Fitting a nanobody to an Algimonas DUF2147 protein

This site on the DUF2147 domain-containing protein from Algimonas sets acidic loops beside strands that mix nonpolar and amide side chains. A binder has to cover the greasy surface while compensating any polar groups it takes away from water.

Target sequence: MKLLVIAFALSAASAPAFASDSVHGLWLTEAGTGTVRVADCGDGTPCGIIETAEIPDGEPATDVNNADPAKRNEPIIGLTMLDGFEQSGDKWKKGRIYNPEDGKSYKSSIQLDDDPGVLKVKGCIAFLCQTQRWTRVEE

Starting nanobody: QVQLVESGGGLVRTGGSLRLSCAASGSIFSALTFKWYRQAPGLQREWIATITSEGNVTYASSVEGRFTGSRENEETVYLYLNNLEPEDTAVYYCEVRGPPFFQSYWGQGTQVTVSS

All structures and binding effects here are computed predictions, and none is a laboratory measurement. Numbering is sequential along each chain, not by an antibody scheme. Each candidate mutates the nanobody and is compared with the parent sequence, the best design so far.

What does Q103R do in CDR3? It is expected to make little difference and is not kept. A hydrogen bond to target Q130 gives way to a salt bridge with target E30, apparently an even trade.

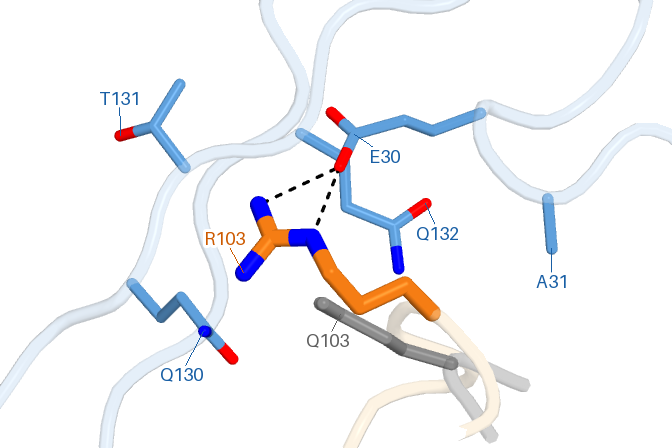
Q103R, with the old side chain gray, the new one orange, and target residues including E30 and Q130 blue. Only one of the repeated predictions is pictured each time, with dashes for its possible hydrogen bonds; the text counts only contacts that most of the models share.

How does the CDR3 pair R97K/F101L fare? It is expected to help greatly and becomes the parent sequence. Lysine keeps arginine's salt bridge with target E101. Leucine leaves target V121 and K122 for Q130 and T131, and its backbone now hydrogen-bonds to Q130 and Q132. The smaller side chain may let the loop settle against that strand, though neither mutation is tested alone.

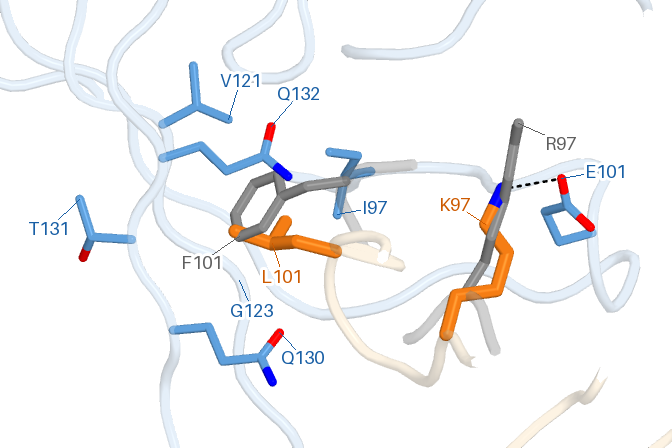
R97K/F101L with target I97, E101, Q130 and Q132.

What happens with P100D in CDR3? This mutation is expected to hurt badly. Proline rests against target Y106, G123, C124, I125 and Q130, whereas aspartate meets only Q132 as the nanobody shifts. A carboxylate probably suits this largely nonpolar patch poorly.

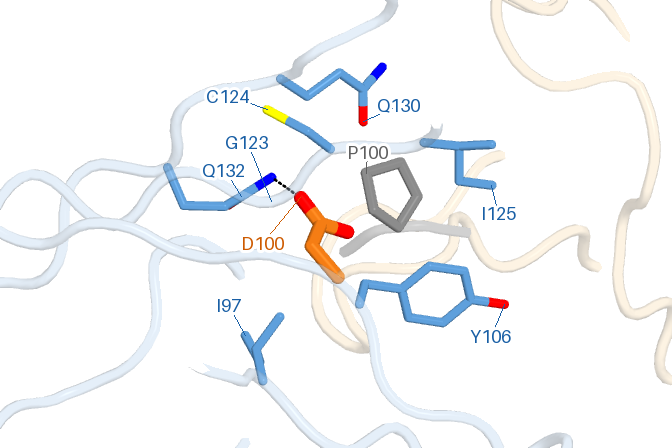
P100D with target Y106, I125 and Q132.

And F29W in CDR1? No real change is expected, so the parent sequence stays. The larger ring extends from target L128 to I125 and Q130, but the added contact brings no evident benefit.

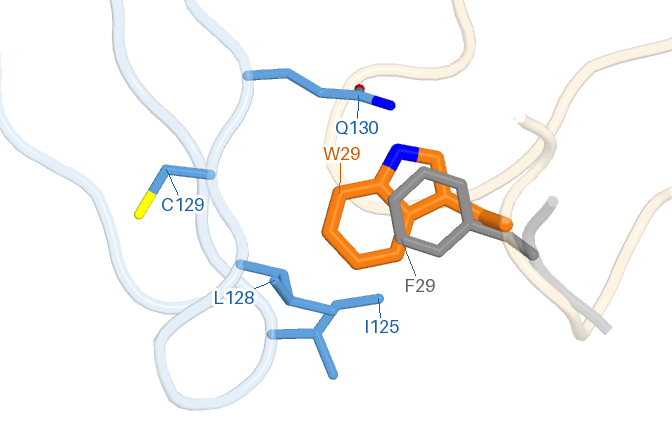
F29W with target I125, L128 and Q130.

What comes of E54R/G98A, spanning CDR2 and CDR3? Together they are expected to hurt. The charge reversal removes a salt bridge with target K104 and leaves arginine grazing N65 and A67. Binder position 98 only brushes target Q130 either way. The lost bridge is a plausible cause, but alanine could also strain the loop.

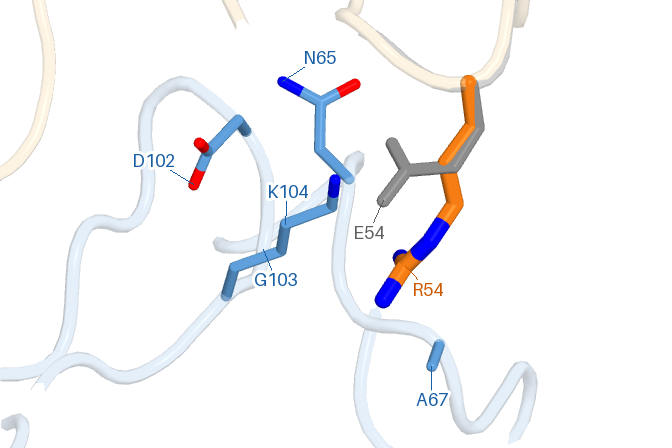
E54R near target N65, A67 and K104, with the old binder overlaid on the new pose.

How does F102Y in CDR3 compare? It is expected to be neutral and is not adopted. The ring still lies against target N99, E101 and D102. Its new hydrogen bond to D102 may only repay the cost of taking the hydroxyl out of water.

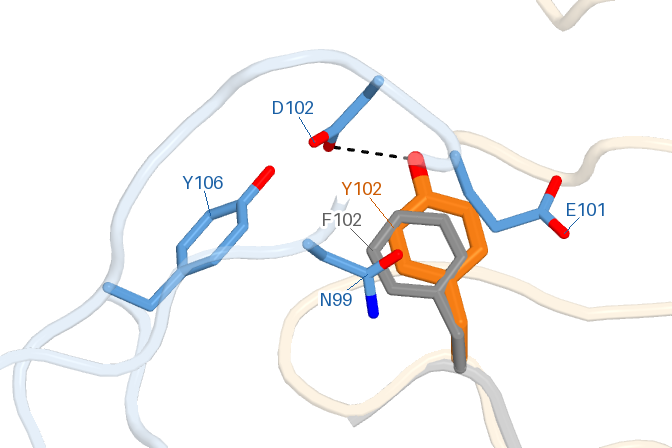
F102Y with target N99, E101 and D102.

What about P100I? Isoleucine is expected to hurt severely. It leaves target Y106, C124 and I125 as the binder moves, and binder L101 loses its backbone bond to target Q130. Nonpolar character seems insufficient here without proline's shape and rigidity.

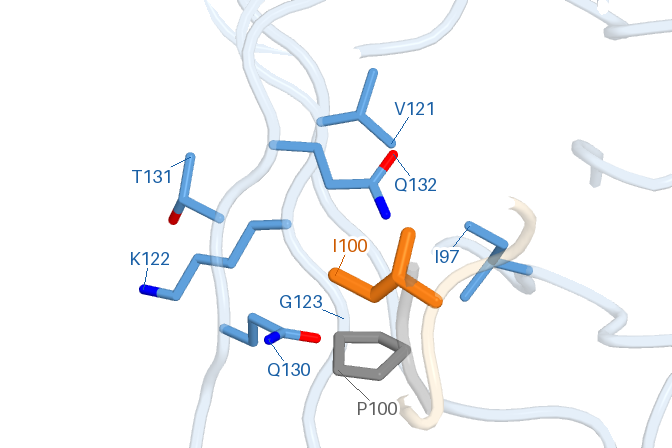
P100I near target I97, K122 and Q132, with the old binder overlaid on the new pose.

What do two aromatic rings, P100F/L101F, bring? This candidate is expected to hurt. Binder F100 keeps most of proline's partners, but the complex rearranges, and binder F101 moves toward target I50, I76 and M81, giving up the backbone bond to Q130. The combined bulk may not fit the earlier arrangement.

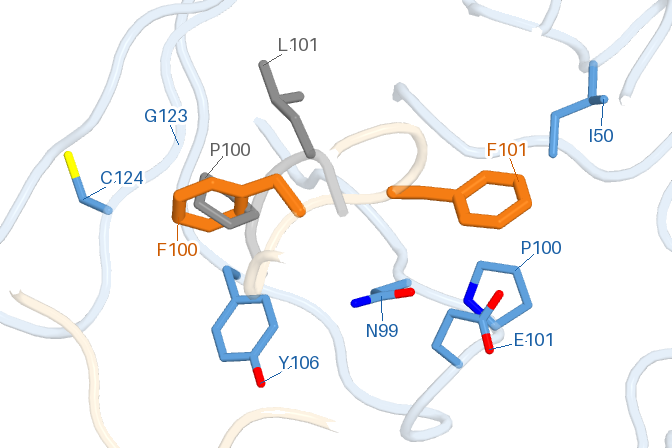
P100F/L101F near target I50, N99 and Y106, with the old binder overlaid on the new pose.

Where does G98H/P99E in CDR3 lead? The pair is expected to hurt considerably. Histidine, like glycine, only skims target Q130. Glutamate hydrogen-bonds to target Y106 but loses proline's contact with I125 and sits close to D102. Repulsion between the acids may contribute, although the mutations are not separated.

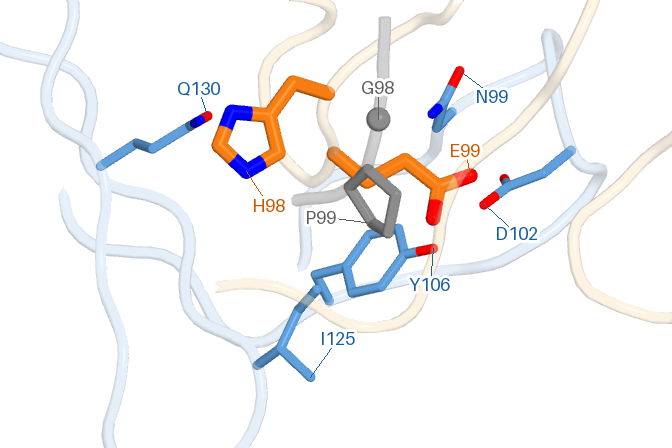
G98H/P99E with target D102, Y106, I125 and Q130.

What is the effect of F102L? It is expected to hurt. Leucine touches the same target residues, N99, E101 and D102, while framework Y37 loses its hydrogen bond to target E59. Since tyrosine is tolerated, a flat aromatic face probably covers this surface better.

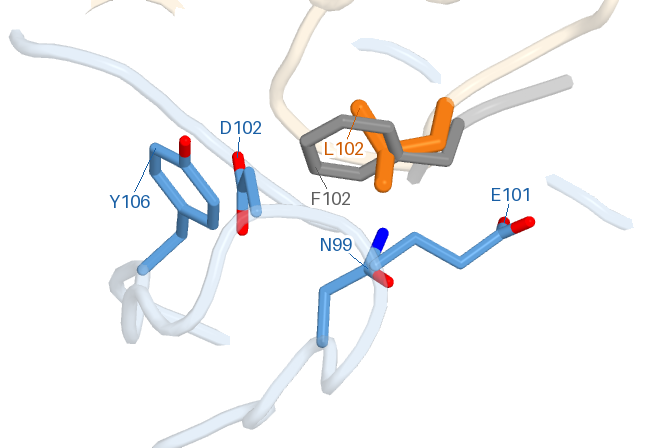
F102L with target N99, E101 and D102.

How does L101A turn out? Alanine is expected to hurt a great deal. Contacts with target G123 and T131 disappear, along with the backbone bond to Q130, and the binder repositions. Leucine's bulk seems to hold the neighboring prolines in place too, since both lose contacts.

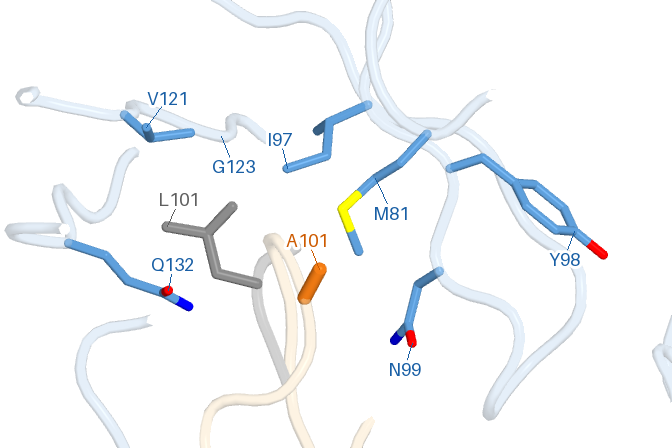
L101A with target M81, I97, G123 and Q132.

What follows from K35H in CDR1? It is expected to hurt sharply. Lysine forms salt bridges with target E59 and E101, whereas the histidine variant cannot be placed reliably on the target. Shorter and mostly uncharged, histidine is presumably unable to link the two acids.

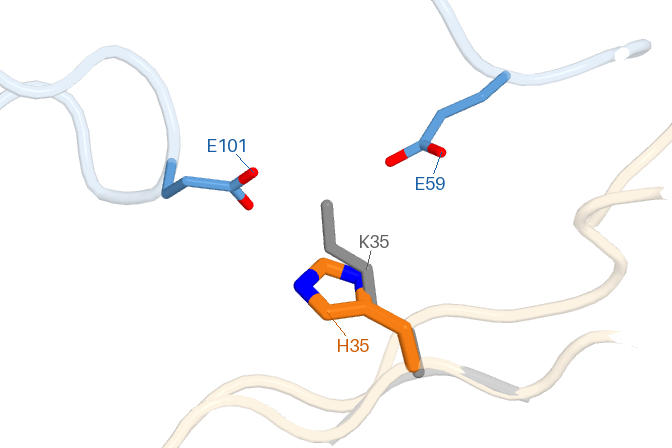
K35H overlaid on the earlier design's pose, with target E59 and E101.

What does T33I do in CDR1? It is expected to help and joins the parent sequence. Threonine has no consistent partner, while isoleucine leans on target E101, perhaps covering the carbon portion of that side chain. Binder F102 also gains contact with target Y106.

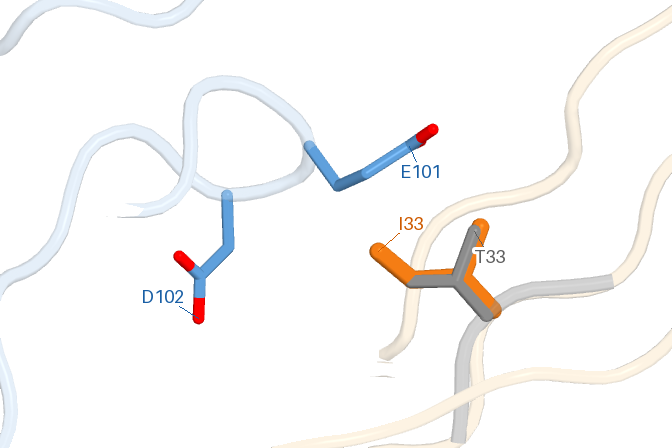
T33I with target E101 and D102.

How do prolines in CDR1 and CDR3, A31P/Q103P, fare? They are expected to hurt. Binder P31 reaches target Y106 and I125, where alanine has no lasting contact, but binder P103 forfeits the hydrogen bond that glutamine makes to target Q132 in this parent sequence. The nanobody also shifts, and neither mutation can be singled out.

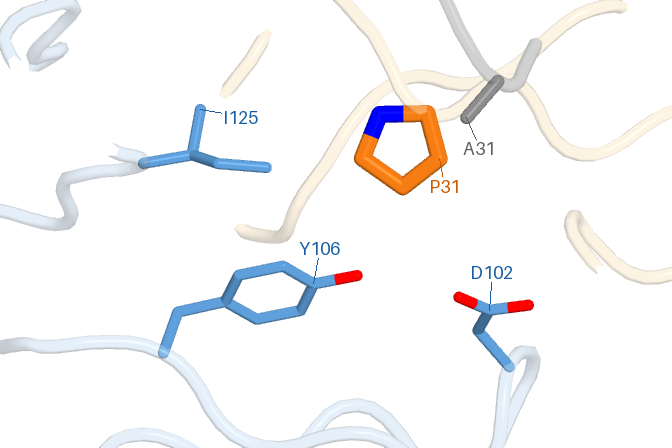
A31P with target D102, Y106 and I125.

And the combination K35H/P100L? It is expected to hurt heavily. It replaces both the lysine bridging target E59 and E101 and the proline lying on the strands, and no trustworthy arrangement emerges. K35H alone has a similar effect, so leucine's share is unknown.

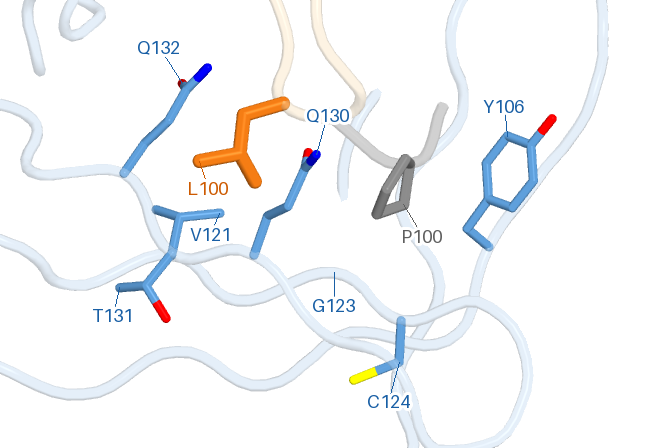
P100L overlaid on the earlier design's pose, with target Y106, G123 and Q130.

What if K97R/L101F restores the starting CDR3? The reversal is expected to hurt greatly. Arginine keeps the bridge to target E101, but phenylalanine returns to target V121 and K122 without the backbone bonds to Q130 and Q132. Framework W47 also loses its backbone bond to target D57. The contacts point toward binder position 101, though the mutations again come together.

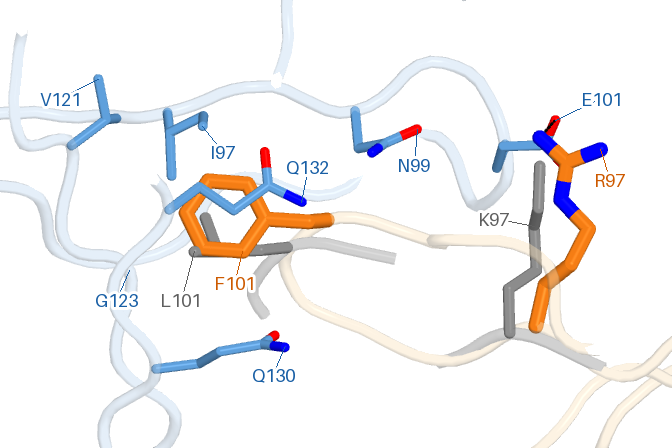
K97R/L101F with target E101, V121, Q130 and Q132.

What comes of P99I? This mutation is expected to hurt substantially. Isoleucine retains target Y106 and I125 and even adds a backbone bond to Q130, while binder Y37 loses its bond to target E59. These contacts hardly explain so large an effect, and lost loop rigidity is one possibility.

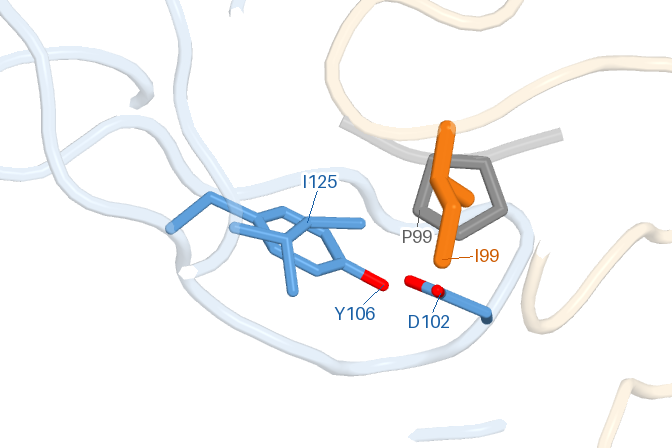
P99I with target D102, Y106 and I125.

How does F102G/Q103V compare? It is expected to hurt markedly. Glycine gives up the ring's coverage of target N99, E101, D102 and Y106, keeping only a faint touch on N99. Valine cannot reproduce glutamine's hydrogen bond to target Q132. Either loss could contribute.

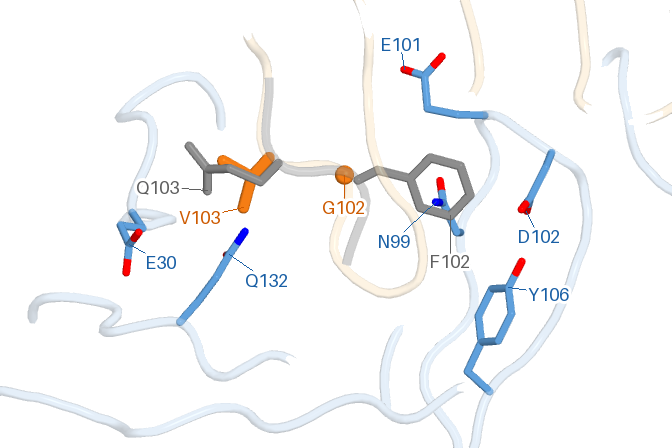
F102G/Q103V with target N99, D102, Y106 and Q132.

The best design overall carries T33I/R97K/F101L and is predicted to bind far better than the starting nanobody, with a confidently modelled interface.

Final sequence: QVQLVESGGGLVRTGGSLRLSCAASGSIFSALIFKWYRQAPGLQREWIATITSEGNVTYASSVEGRFTGSRENEETVYLYLNNLEPEDTAVYYCEVKGPPLFQSYWGQGTQVTVSS

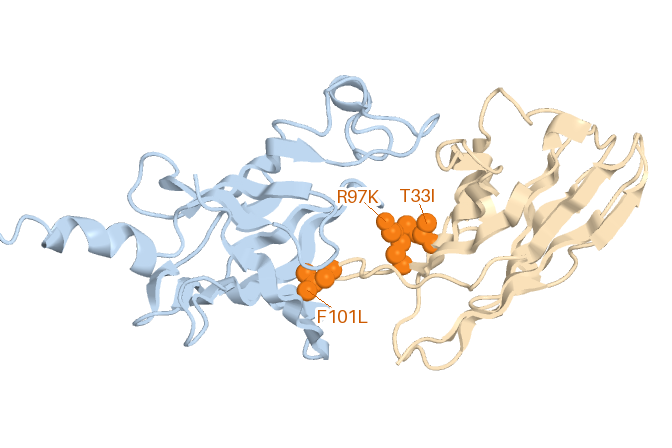
The final complex, with the target pale blue, the binder pale orange and the T33I/R97K/F101L side chains as orange spheres.

What does this target want from a binder? At the acidic loops, the predictions favor positive charge: binder K35 between target E59 and E101, and binder K97 on E101, with nonpolar I33 alongside. Framework Y37 and W47, never mutated here, support the target loop from P56 to P60.

Along the strands, they favor prolines at binder positions 99 and 100, followed by a medium-sized leucine at 101 whose backbone bonds to target Q130 and Q132. Binder position 102 does best with an aromatic ring, and 103 accepts glutamine or arginine. They argue against removing the charge at 35, replacing either proline, shrinking 101 to alanine or dropping the ring at 102, and candidates that put phenylalanine at 101 also fall behind. Extra contacts alone are no assurance of better predicted binding.